# Nanobody variants against a DUF424 domain-containing protein

The target, a DUF424 domain-containing protein: MPQLRIRHTQGETLVTICDEELIGEKFEEGELKLEVKNSFYEGKEASVEECINALKEATIANLVGSIVKHAIKAQIINPKNVLRIQDVPHAQMARL

The starting nanobody, numbered sequentially along its chain: EVQLVESGGGVVQPGRSLRLSCAASGFTLLYYNMHWVRQAPGKGLEWIGNIRIFLTPNYNPSLKSLVTISRDDSTNTLYLQMNSLRAEDTAIYYCARSRPYSPRYRDGLDYWGKGTLVTVSS

This is the structural model for those sequences.
């Protein structure tokens, strides 16, 4: 299940979404390293629909794992901006 | 109001190390992509590297062995460690911010510090 965390700070709505099993893990491929820190990603279990709705309200979003494909389908994430590190997808988004 | 303030520059002898700081205010630097950029006298801007949420730093390949970027989230401060400094490392060093998505490094940097001068001289 995706873990969803929403933060409001300094004029931003920050959304982070990560698969529960990826939290606390590190992934490396060449010079790229992805670290999913516990302190950022322990949130609430949420459905894909809840996550997509949160992303529609976000000004900044950070995504790791299975949610990335759903965000692409919802036209929130441009697929060319997706990084894959040991086949783990990661994407960022920002709105003006 | 968003501000970036570099410090730690000065005159340093060749072969020595120097750590630069960039204090951020008006935003939480962790959630942005943070960059170091330098400009040597009479030269264009040279991107040193960046640090992003979730990702370890990414570096200009020509500078990778000389620099380390880090941050301290509790003090909202970005750091540049430079080692084995040479005369050609004399430059104004800037920290800068980009939002997570940017098609080009320079085009995406929305806030810059005023810079700190590093002079590497005997």
């Amino acid at each position: 299940m995706p873990q969803l965390r929403i933060r409001h700070t300094q004029g931003e709505t920050l959304v982070t979404i990560c698969d529960e099993e990826l939290i606390g893990e590190k992934f490396e491929e060449g010079e790229l390293k992805l670290e999913v820190k516990n302190s950022f990603y322990e949130g609430k279990e949420a459905s894909v629909e809840e996550c997509i709705n949160a992303l529609k309200e976000a000004t900044i979003a950070n995504l790791v794992g299975s949610i990335v494909k759903h965000a692409i389908k919802a036209q929130i994430i441009n697929p060319k901006n997706v990084l894959r590190i040991q086949d783990v997808p990661h994407a960022q988004m920002a709105r003006l | 109001e968003v501000q970036l303030v570099e410090s730690g520059g000065g005159v340093v002898q060749p072969g020595r190390s120097l750590r630069l700081s960039c204090a951020a205010s008006g935003f939480t630097l962790l959630y942005y992509n943070m960059h170091w950029v330098r400009q040597a006298p009479g030269k264009g801007l040279e991107w040193i590297g960046n640090i992003r949420i979730f990702l370890t730093p990414n570096y200009n390949p020509s500078l990778k062995s000389l620099v380390t970027i880090s941050r301290d989230d509790s003090t909202n401060t970005l750091y540049l460690q430079m080692n084995s400094l040479r005369a050609e490392d004399t430059a104004i060093y800037y920290c800068a911010r980009s939002r997570p998505y940017s098609p080009r490094y320079r085009d995406g940097l929305d806030y810059w510090g005023k810079g700190t001068l590093v002079t590497v001289s005997s």

Every structure and outcome here comes from computation, and none is a measurement.

## Y101F

Q: The starting design is our first baseline. It has no reliable placement on the target, so the contacts of its CDR3 residue Y101 are unknown. What does removing the hydroxyl with Y101F do?

A: Predicted affinity is about the same, and the baseline stays. The candidate cannot be placed reliably either, so we learn little about the hydroxyl.

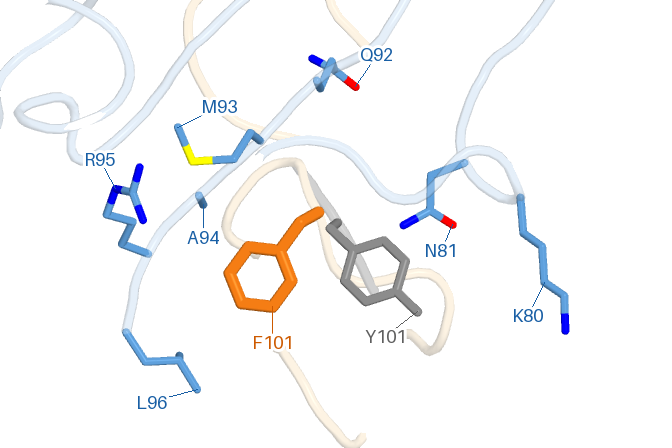
Y101F is shown with the old side chain in gray, the new one in orange, and target residues including Q92, A94 and L96 in blue. Dashes in these pictures mark polar contacts in a single prediction; the text follows the consensus of the predictions, so the two can differ.

## Y31E

Q: The binder's Y31, in CDR1, also has no known partners. What if Y31E trades its ring for a negative charge?

A: The predicted effect is negative, so Y31 stays. The binding geometry remains uncertain, leaving no contacts to explain the drop.

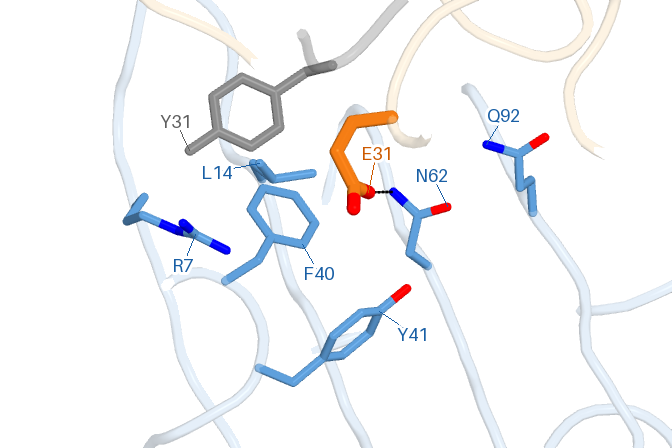
Y31E is shown with target residues including R7, L14 and F40.

## T28E+F54D

Q: Neither T28 in the binder's CDR1 nor F54 in its CDR2 has contacts we can trust. How does making both acidic, with T28E+F54D, turn out?

A: Predicted affinity is far higher, and this candidate becomes the baseline. The binder now has a defined position. Its E28 rests against the target's T9 and hydrogen-bonds to it, while D54 meets the target's helical F40 and Y41, hydrogen-bonding to Y41. Carboxylates are good partners for hydroxyl groups, which may help anchor both loops, though this comparison cannot divide the credit.

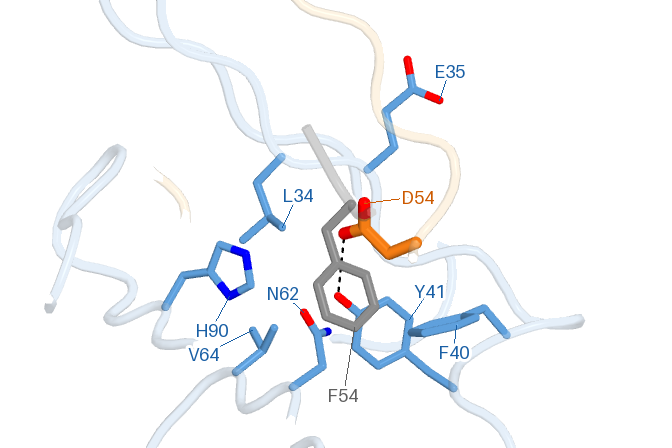
F54D is shown with target residues including F40, Y41 and N62.

## L30R+Y31F

Q: In CDR1, L30 lies against the target's L14 and F40, and Y31 against its T9, E12, L14 and I60. What comes of L30R+Y31F?

A: Predicted binding hardly moves, and neither change is kept. R30 only grazes the target's T9, F31 retains the tyrosine's partners except E12, and the binder's P100 gains contact with the target's I60. Losses and gains may roughly cancel.

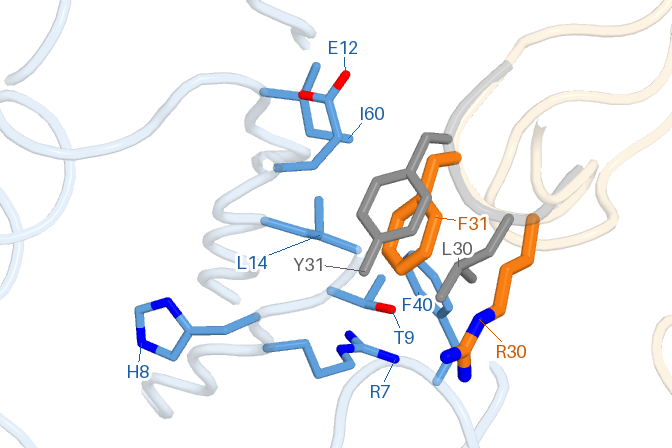
L30R+Y31F is shown with target residues including T9, L14, F40 and I60.

## Y31W

Q: The binder's Y31 sits on a strand surface formed by the target's T9, E12, L14 and I60. How does a larger ring, Y31W, fare there?

A: The candidate is far less likely to bind, by the model, and is set aside. It loses its defined position on the target. Tryptophan's fused rings may be the wrong size or shape for this patch.

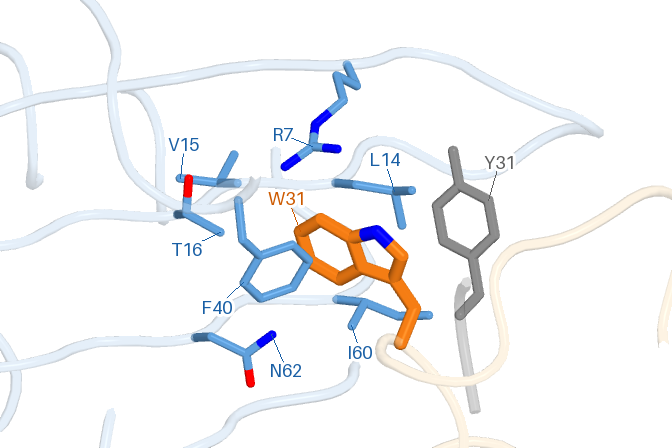
Y31W is shown with target residues including L14, F40 and I60.

## N58F

Q: N58, in CDR2, only brushes the target's E31 and K33. What happens when N58F puts a hydrophobic ring there?

A: The predicted effect is neutral, so N58 remains. F58 leans on the target's L32, while the binder's E28 switches its hydrogen bond from target T9 to Q10. An added hydrophobic contact does not necessarily improve a design.

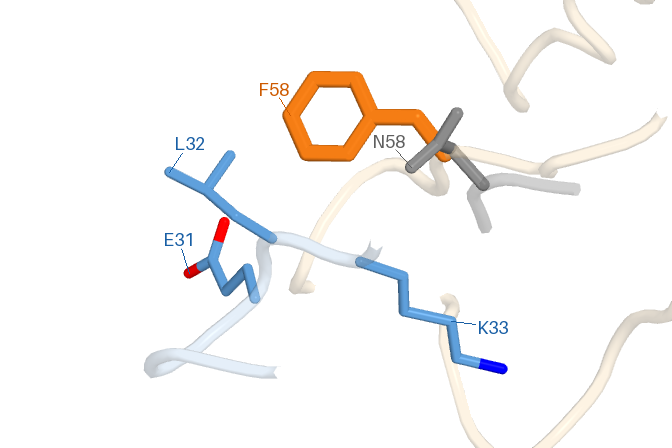
N58F is shown with the target's E31, L32 and K33.

## N33D

Q: N33, in CDR1, hydrogen-bonds to Q92 on a target strand. What follows from N33D, which keeps the shape and adds a charge?

A: The change is predicted to boost binding and joins the baseline. D33 itself makes only faint contact with Q92, but hydrogen bonds appear elsewhere: binder E28 to target Q10, binder Y31 to target T9, and binder D54 to target N62. Packing is lost between Y31 and T9, and between the binder's I53 and N62. The benefit may therefore be indirect, arising from how the loops settle.

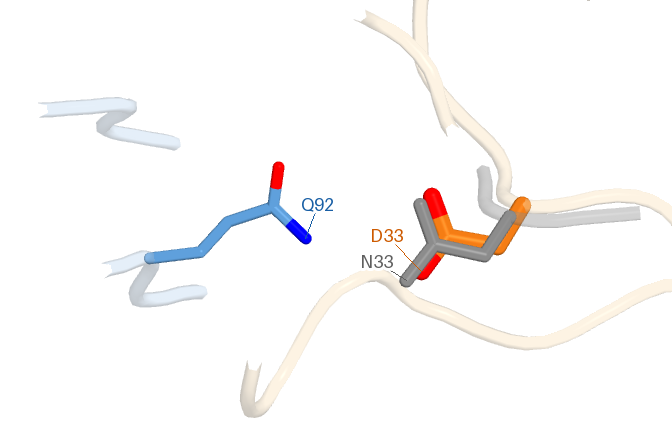
N33D is shown with the target's Q92.

## Y31F

Q: The binder's Y31 now hydrogen-bonds to the target's T9, including its backbone, and lies against E12, L14 and I60. What does Y31F do alone?

A: Predicted affinity is lower, and tyrosine stays. F31 touches the same residues but cannot form those hydrogen bonds. The binder's E28 also loses target Q10, and its P100 loses target A94. The hydroxyl probably matters here because it has a partner, which it lacked when L30R+Y31F came out neutral.

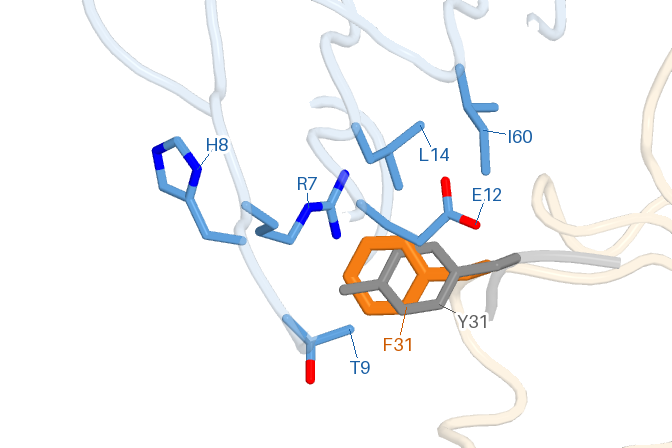
Y31F is shown with target residues including T9, E12, L14 and I60.

## D54F

Q: The binder's D54 nestles against the target's F40 and Y41 and hydrogen-bonds to N62. What if D54F restores the starting phenylalanine beside those rings?

A: This candidate is predicted to bind more weakly, so D54 is retained. The binder shifts, putting F54 against the target's L34, E35, Y41 and H90. Its E28 exchanges hydrogen bonds to target T9 and Q10 for salt bridges with R5 and R7. With position 54 tested alone, aspartate appears to matter in its own right, perhaps because it fits beside the rings while accepting a hydrogen bond.

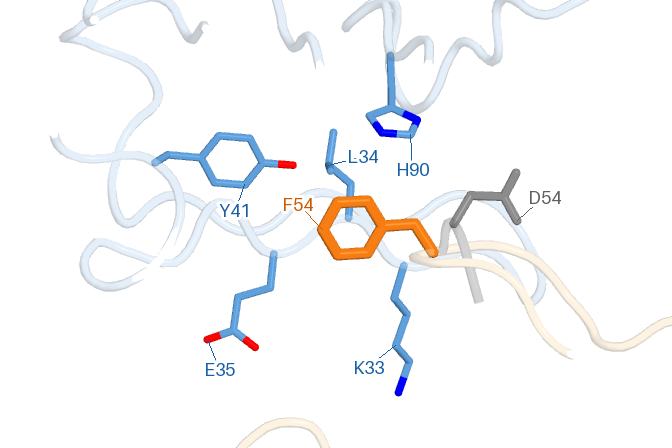
D54F is shown with the old binder laid onto the new pose, near target residues including L34, Y41 and H90.

## R52K

Q: R52, in CDR2, has only a glancing contact with the target's Q92. How does R52K, which preserves the positive charge, compare?

A: The predicted effect is strongly negative, and the baseline holds. K52 hydrogen-bonds to the target's H90, but the binder's E28 loses target Q10 and its Y31 loses a hydrogen bond to target T9. Arginine may help organize the loops, although its own contact does not explain so large a drop.

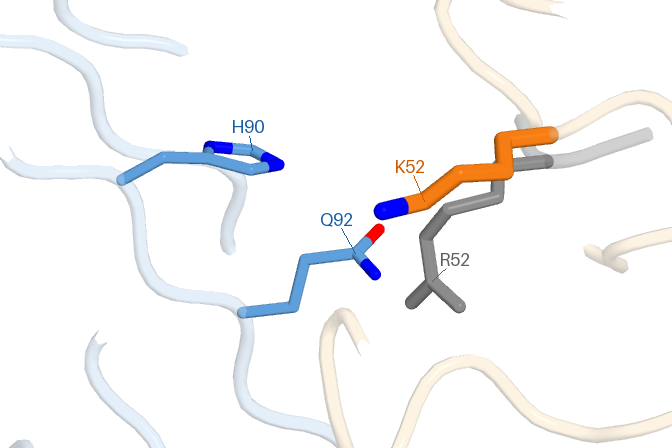
R52K is shown with the target's H90 and Q92.

## P57W

Q: P57, also in CDR2, just skims the target's K33. What does the much bulkier P57W do?

A: It is predicted to diminish binding sharply and is dropped. No dependable arrangement of the complex emerges. Losing proline's backbone constraint or adding so much bulk could disturb the loop.

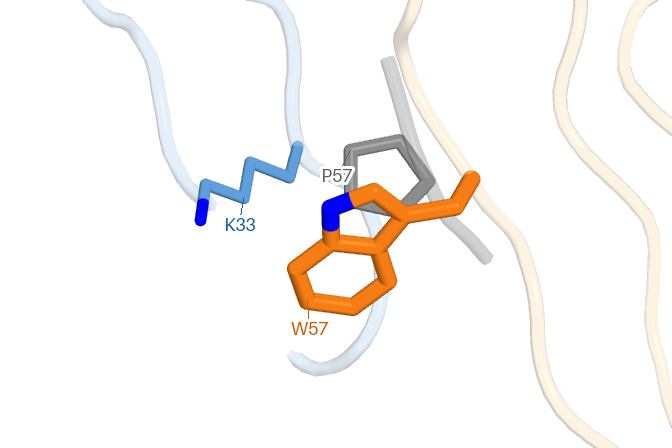
P57W is shown with the target's K33.

## R99K+P100R

Q: In CDR3, R99 forms a salt bridge with the target's E12, lies against I60 and hydrogen-bonds to the backbone of R95. The binder's P100 covers target I60, Q92 and A94. What is the result of R99K+P100R?

A: Predicted affinity is much lower, and both original residues stay. The binder moves, K99 has no lasting partner, and R100 takes over E12 and I60. Hydrogen bonds from the binder's E28, Y31 and D54 are lost. Supplying the salt bridge from the next position may pull the interface out of alignment, but either change could be responsible.

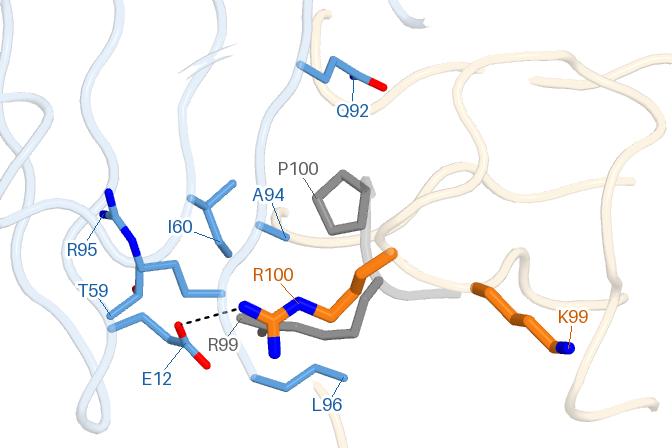
R99K+P100R is shown with target residues including E12, I60 and R95.

## P100T

Q: The binder's P100 rests on the target's strand residues I60, Q92 and A94. How does P100T, a small branched replacement, perform?

A: By the model, binding becomes far less likely, so proline is kept. The candidate has no trustworthy placement. Proline may provide both a compact nonpolar surface and a backbone shape that threonine cannot reproduce.

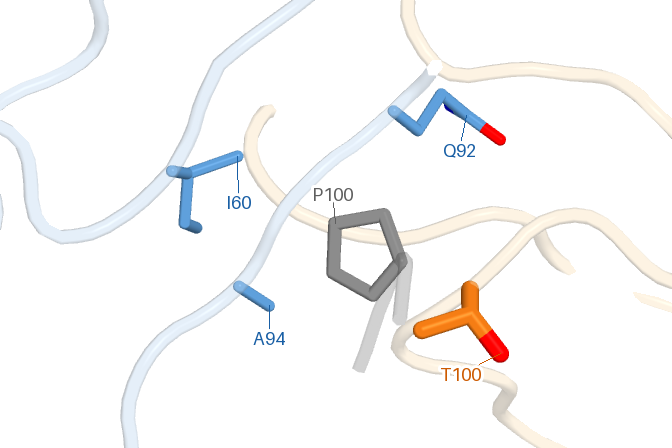
P100T is shown with the target's I60, Q92 and A94.

## E28Y+Y31M

Q: The binder's E28 hydrogen-bonds to target T9 and Q10, while its Y31 bonds to T9 and covers E12, L14 and I60. What happens with E28Y+Y31M?

A: The pair is predicted to bind much more weakly and is not carried forward. The geometry becomes uncertain. Removing both the carboxylate and the original ring may loosen CDR1's hold, though their separate effects are unknown.

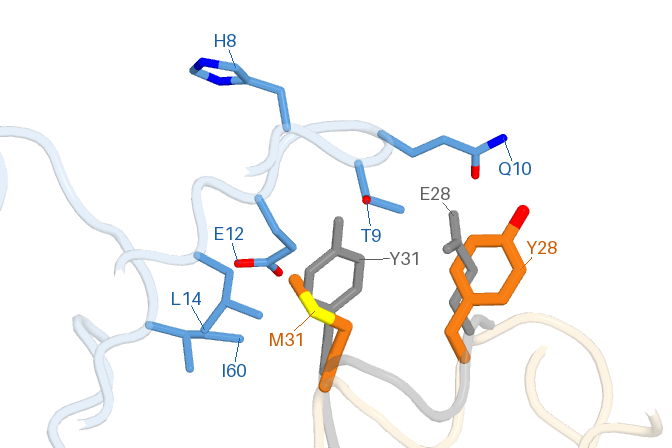
E28Y+Y31M is shown with target residues including T9, Q10, L14 and I60.

## R52S+R104S

Q: The binder's R52 lightly touches target Q92. Its R104, in CDR3, lies against target L83 and hydrogen-bonds to the backbone of K80. What does shortening both with R52S+R104S do?

A: The predicted effect is large and negative, so the arginines remain. Neither serine holds a consistent contact, and the binder repositions. Its Y31 gains a hydrogen bond to the backbone of target H8 but loses one to T9, and its E28 leaves target Q10. Serine may lack the reach needed at either site or both.

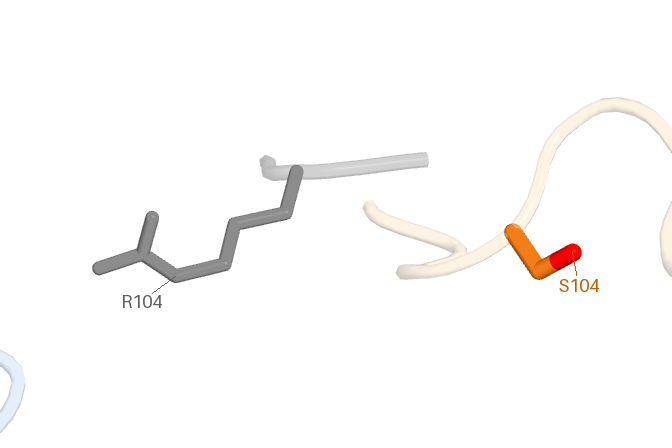
R104S is shown with the old binder laid onto the new pose and no target residue close enough to draw.

## R52Q+Y101F

Q: The binder's Y101 sits against the target's A94 and L96, and its R52 grazes target Q92. Where does R52Q+Y101F land?

A: Modelled affinity is far lower, and the baseline is unchanged. In a shifted complex, Q52 still brushes Q92, while F101 meets target Q92, M93 and A94. The E28 and Y31 hydrogen bonds lost with R52K disappear again. That casts suspicion on position 52, but Y101F is not cleared, since its neutral result comes from a design with no reliable placement.

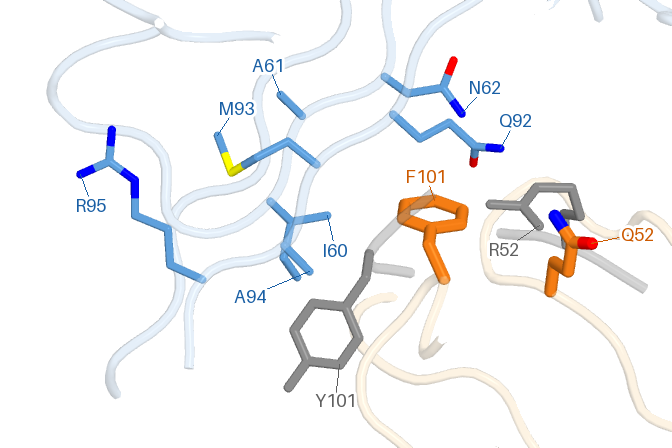
R52Q+Y101F is shown with target residues including Q92, M93 and A94.

## P100N

Q: What if P100N puts a polar amide where the binder's proline meets the target's I60, Q92 and A94?

A: This change is predicted to diminish binding greatly and is discarded. As with threonine, the binder cannot be positioned with confidence, which is consistent with a need for proline's shape and rigidity.

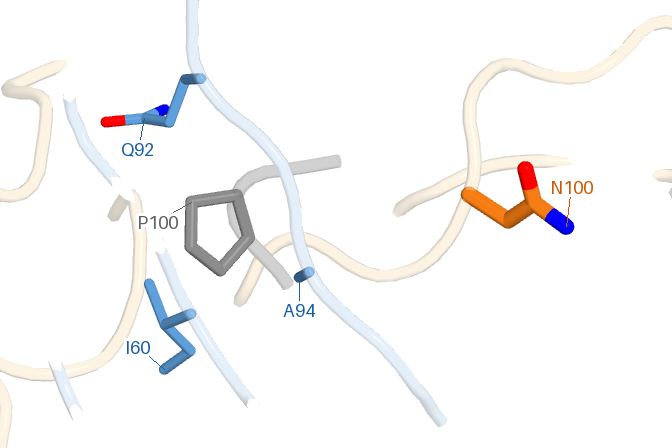
P100N is shown with the variant laid onto the earlier design's pose, beside the target's I60, Q92 and A94.

## T56N

Q: T56, in CDR2, leans on the target's K33. What comes of exchanging its branched side chain for an amide with T56N?

A: The candidate is predicted to bind more tightly and becomes the baseline. N56 lies along the target's strand residues L34 and E35 and hydrogen-bonds to the backbone of E35. The binder's Y31 also regains packing against target T9. Asparagine's polar group reaches farther than threonine's, which probably helps it engage the strand's backbone.

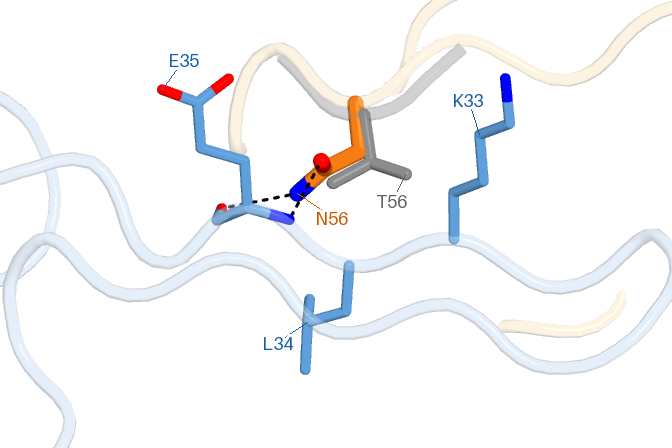
T56N is shown with the target's K33, L34 and E35.

## P100D

Q: In this baseline, the binder's P100 still covers the target's I60, Q92 and A94. How does an acidic replacement, P100D, fare?

A: Predicted affinity falls steeply, so P100 stays. The complex again has no dependable geometry. Burying a charge near I60 and A94 could be costly, but the neutral threonine and asparagine also fare badly, so losing proline is the likelier common cause.

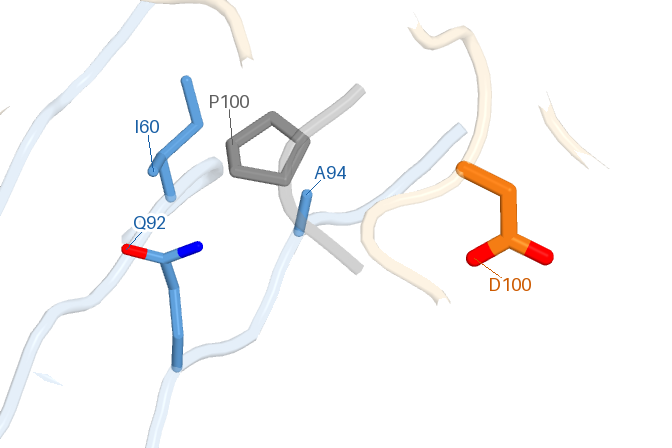
P100D is shown with the variant laid onto the earlier design's pose, beside the target's I60, Q92 and A94.

## T28E+N33D+F54D+T56N

The best design overall carries T28E+N33D+F54D+T56N. It is predicted to bind far more tightly than the start, with moderate confidence in the modelled interface.

Its sequence is: EVQLVESGGGVVQPGRSLRLSCAASGFELLYYDMHWVRQAPGKGLEWIGNIRIDLNPNYNPSLKSLVTISRDDSTNTLYLQMNSLRAEDTAIYYCARSRPYSPRYRDGLDYWGKGTLVTVSS

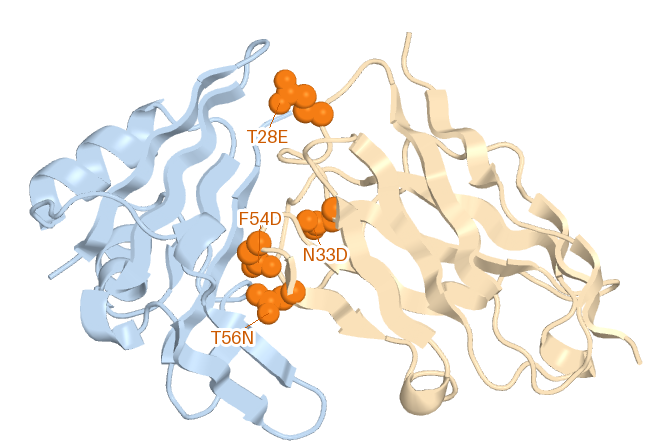
The whole final complex is shown with the target in pale blue, the binder in pale orange, and side chains that differ from the start as orange spheres.

## What this target wants from a binder

In CDR3, the predictions favor proline at 100, set against the target's I60, Q92 and A94. Beside it, the binder's R99 pairs with target E12, Y101 covers target A94 and L96, and P103 and R104 meet target L83. The individual importance of these neighbors is less well established.

In CDR2, they favor short polar side chains: aspartate at 54, hydrogen-bonding to the target's Y41 and N62, and asparagine at 56, reaching the backbone of target E35. Arginine is preferred at 52, where it hydrogen-bonds to target H90 in the final complex. Even lysine is a poor substitute.

In CDR1, they favor tyrosine at 31, over the target's L14 and I60, and aspartate at 33, which hydrogen-bonds to target Q92 in the final complex. Glutamate at 28 reaches target T9 and Q10 in earlier baselines, but it is never tested alone and is not among the final design's main contacts.

The predictions argue against small polar replacements at binder position 100, tryptophan at 31 or 57, glutamate at 31 and phenylalanine at 54. They also caution against treating a light contact as freedom to substitute: the binder's N58 tolerates phenylalanine, yet every candidate that alters R52 or P57 has far lower predicted affinity.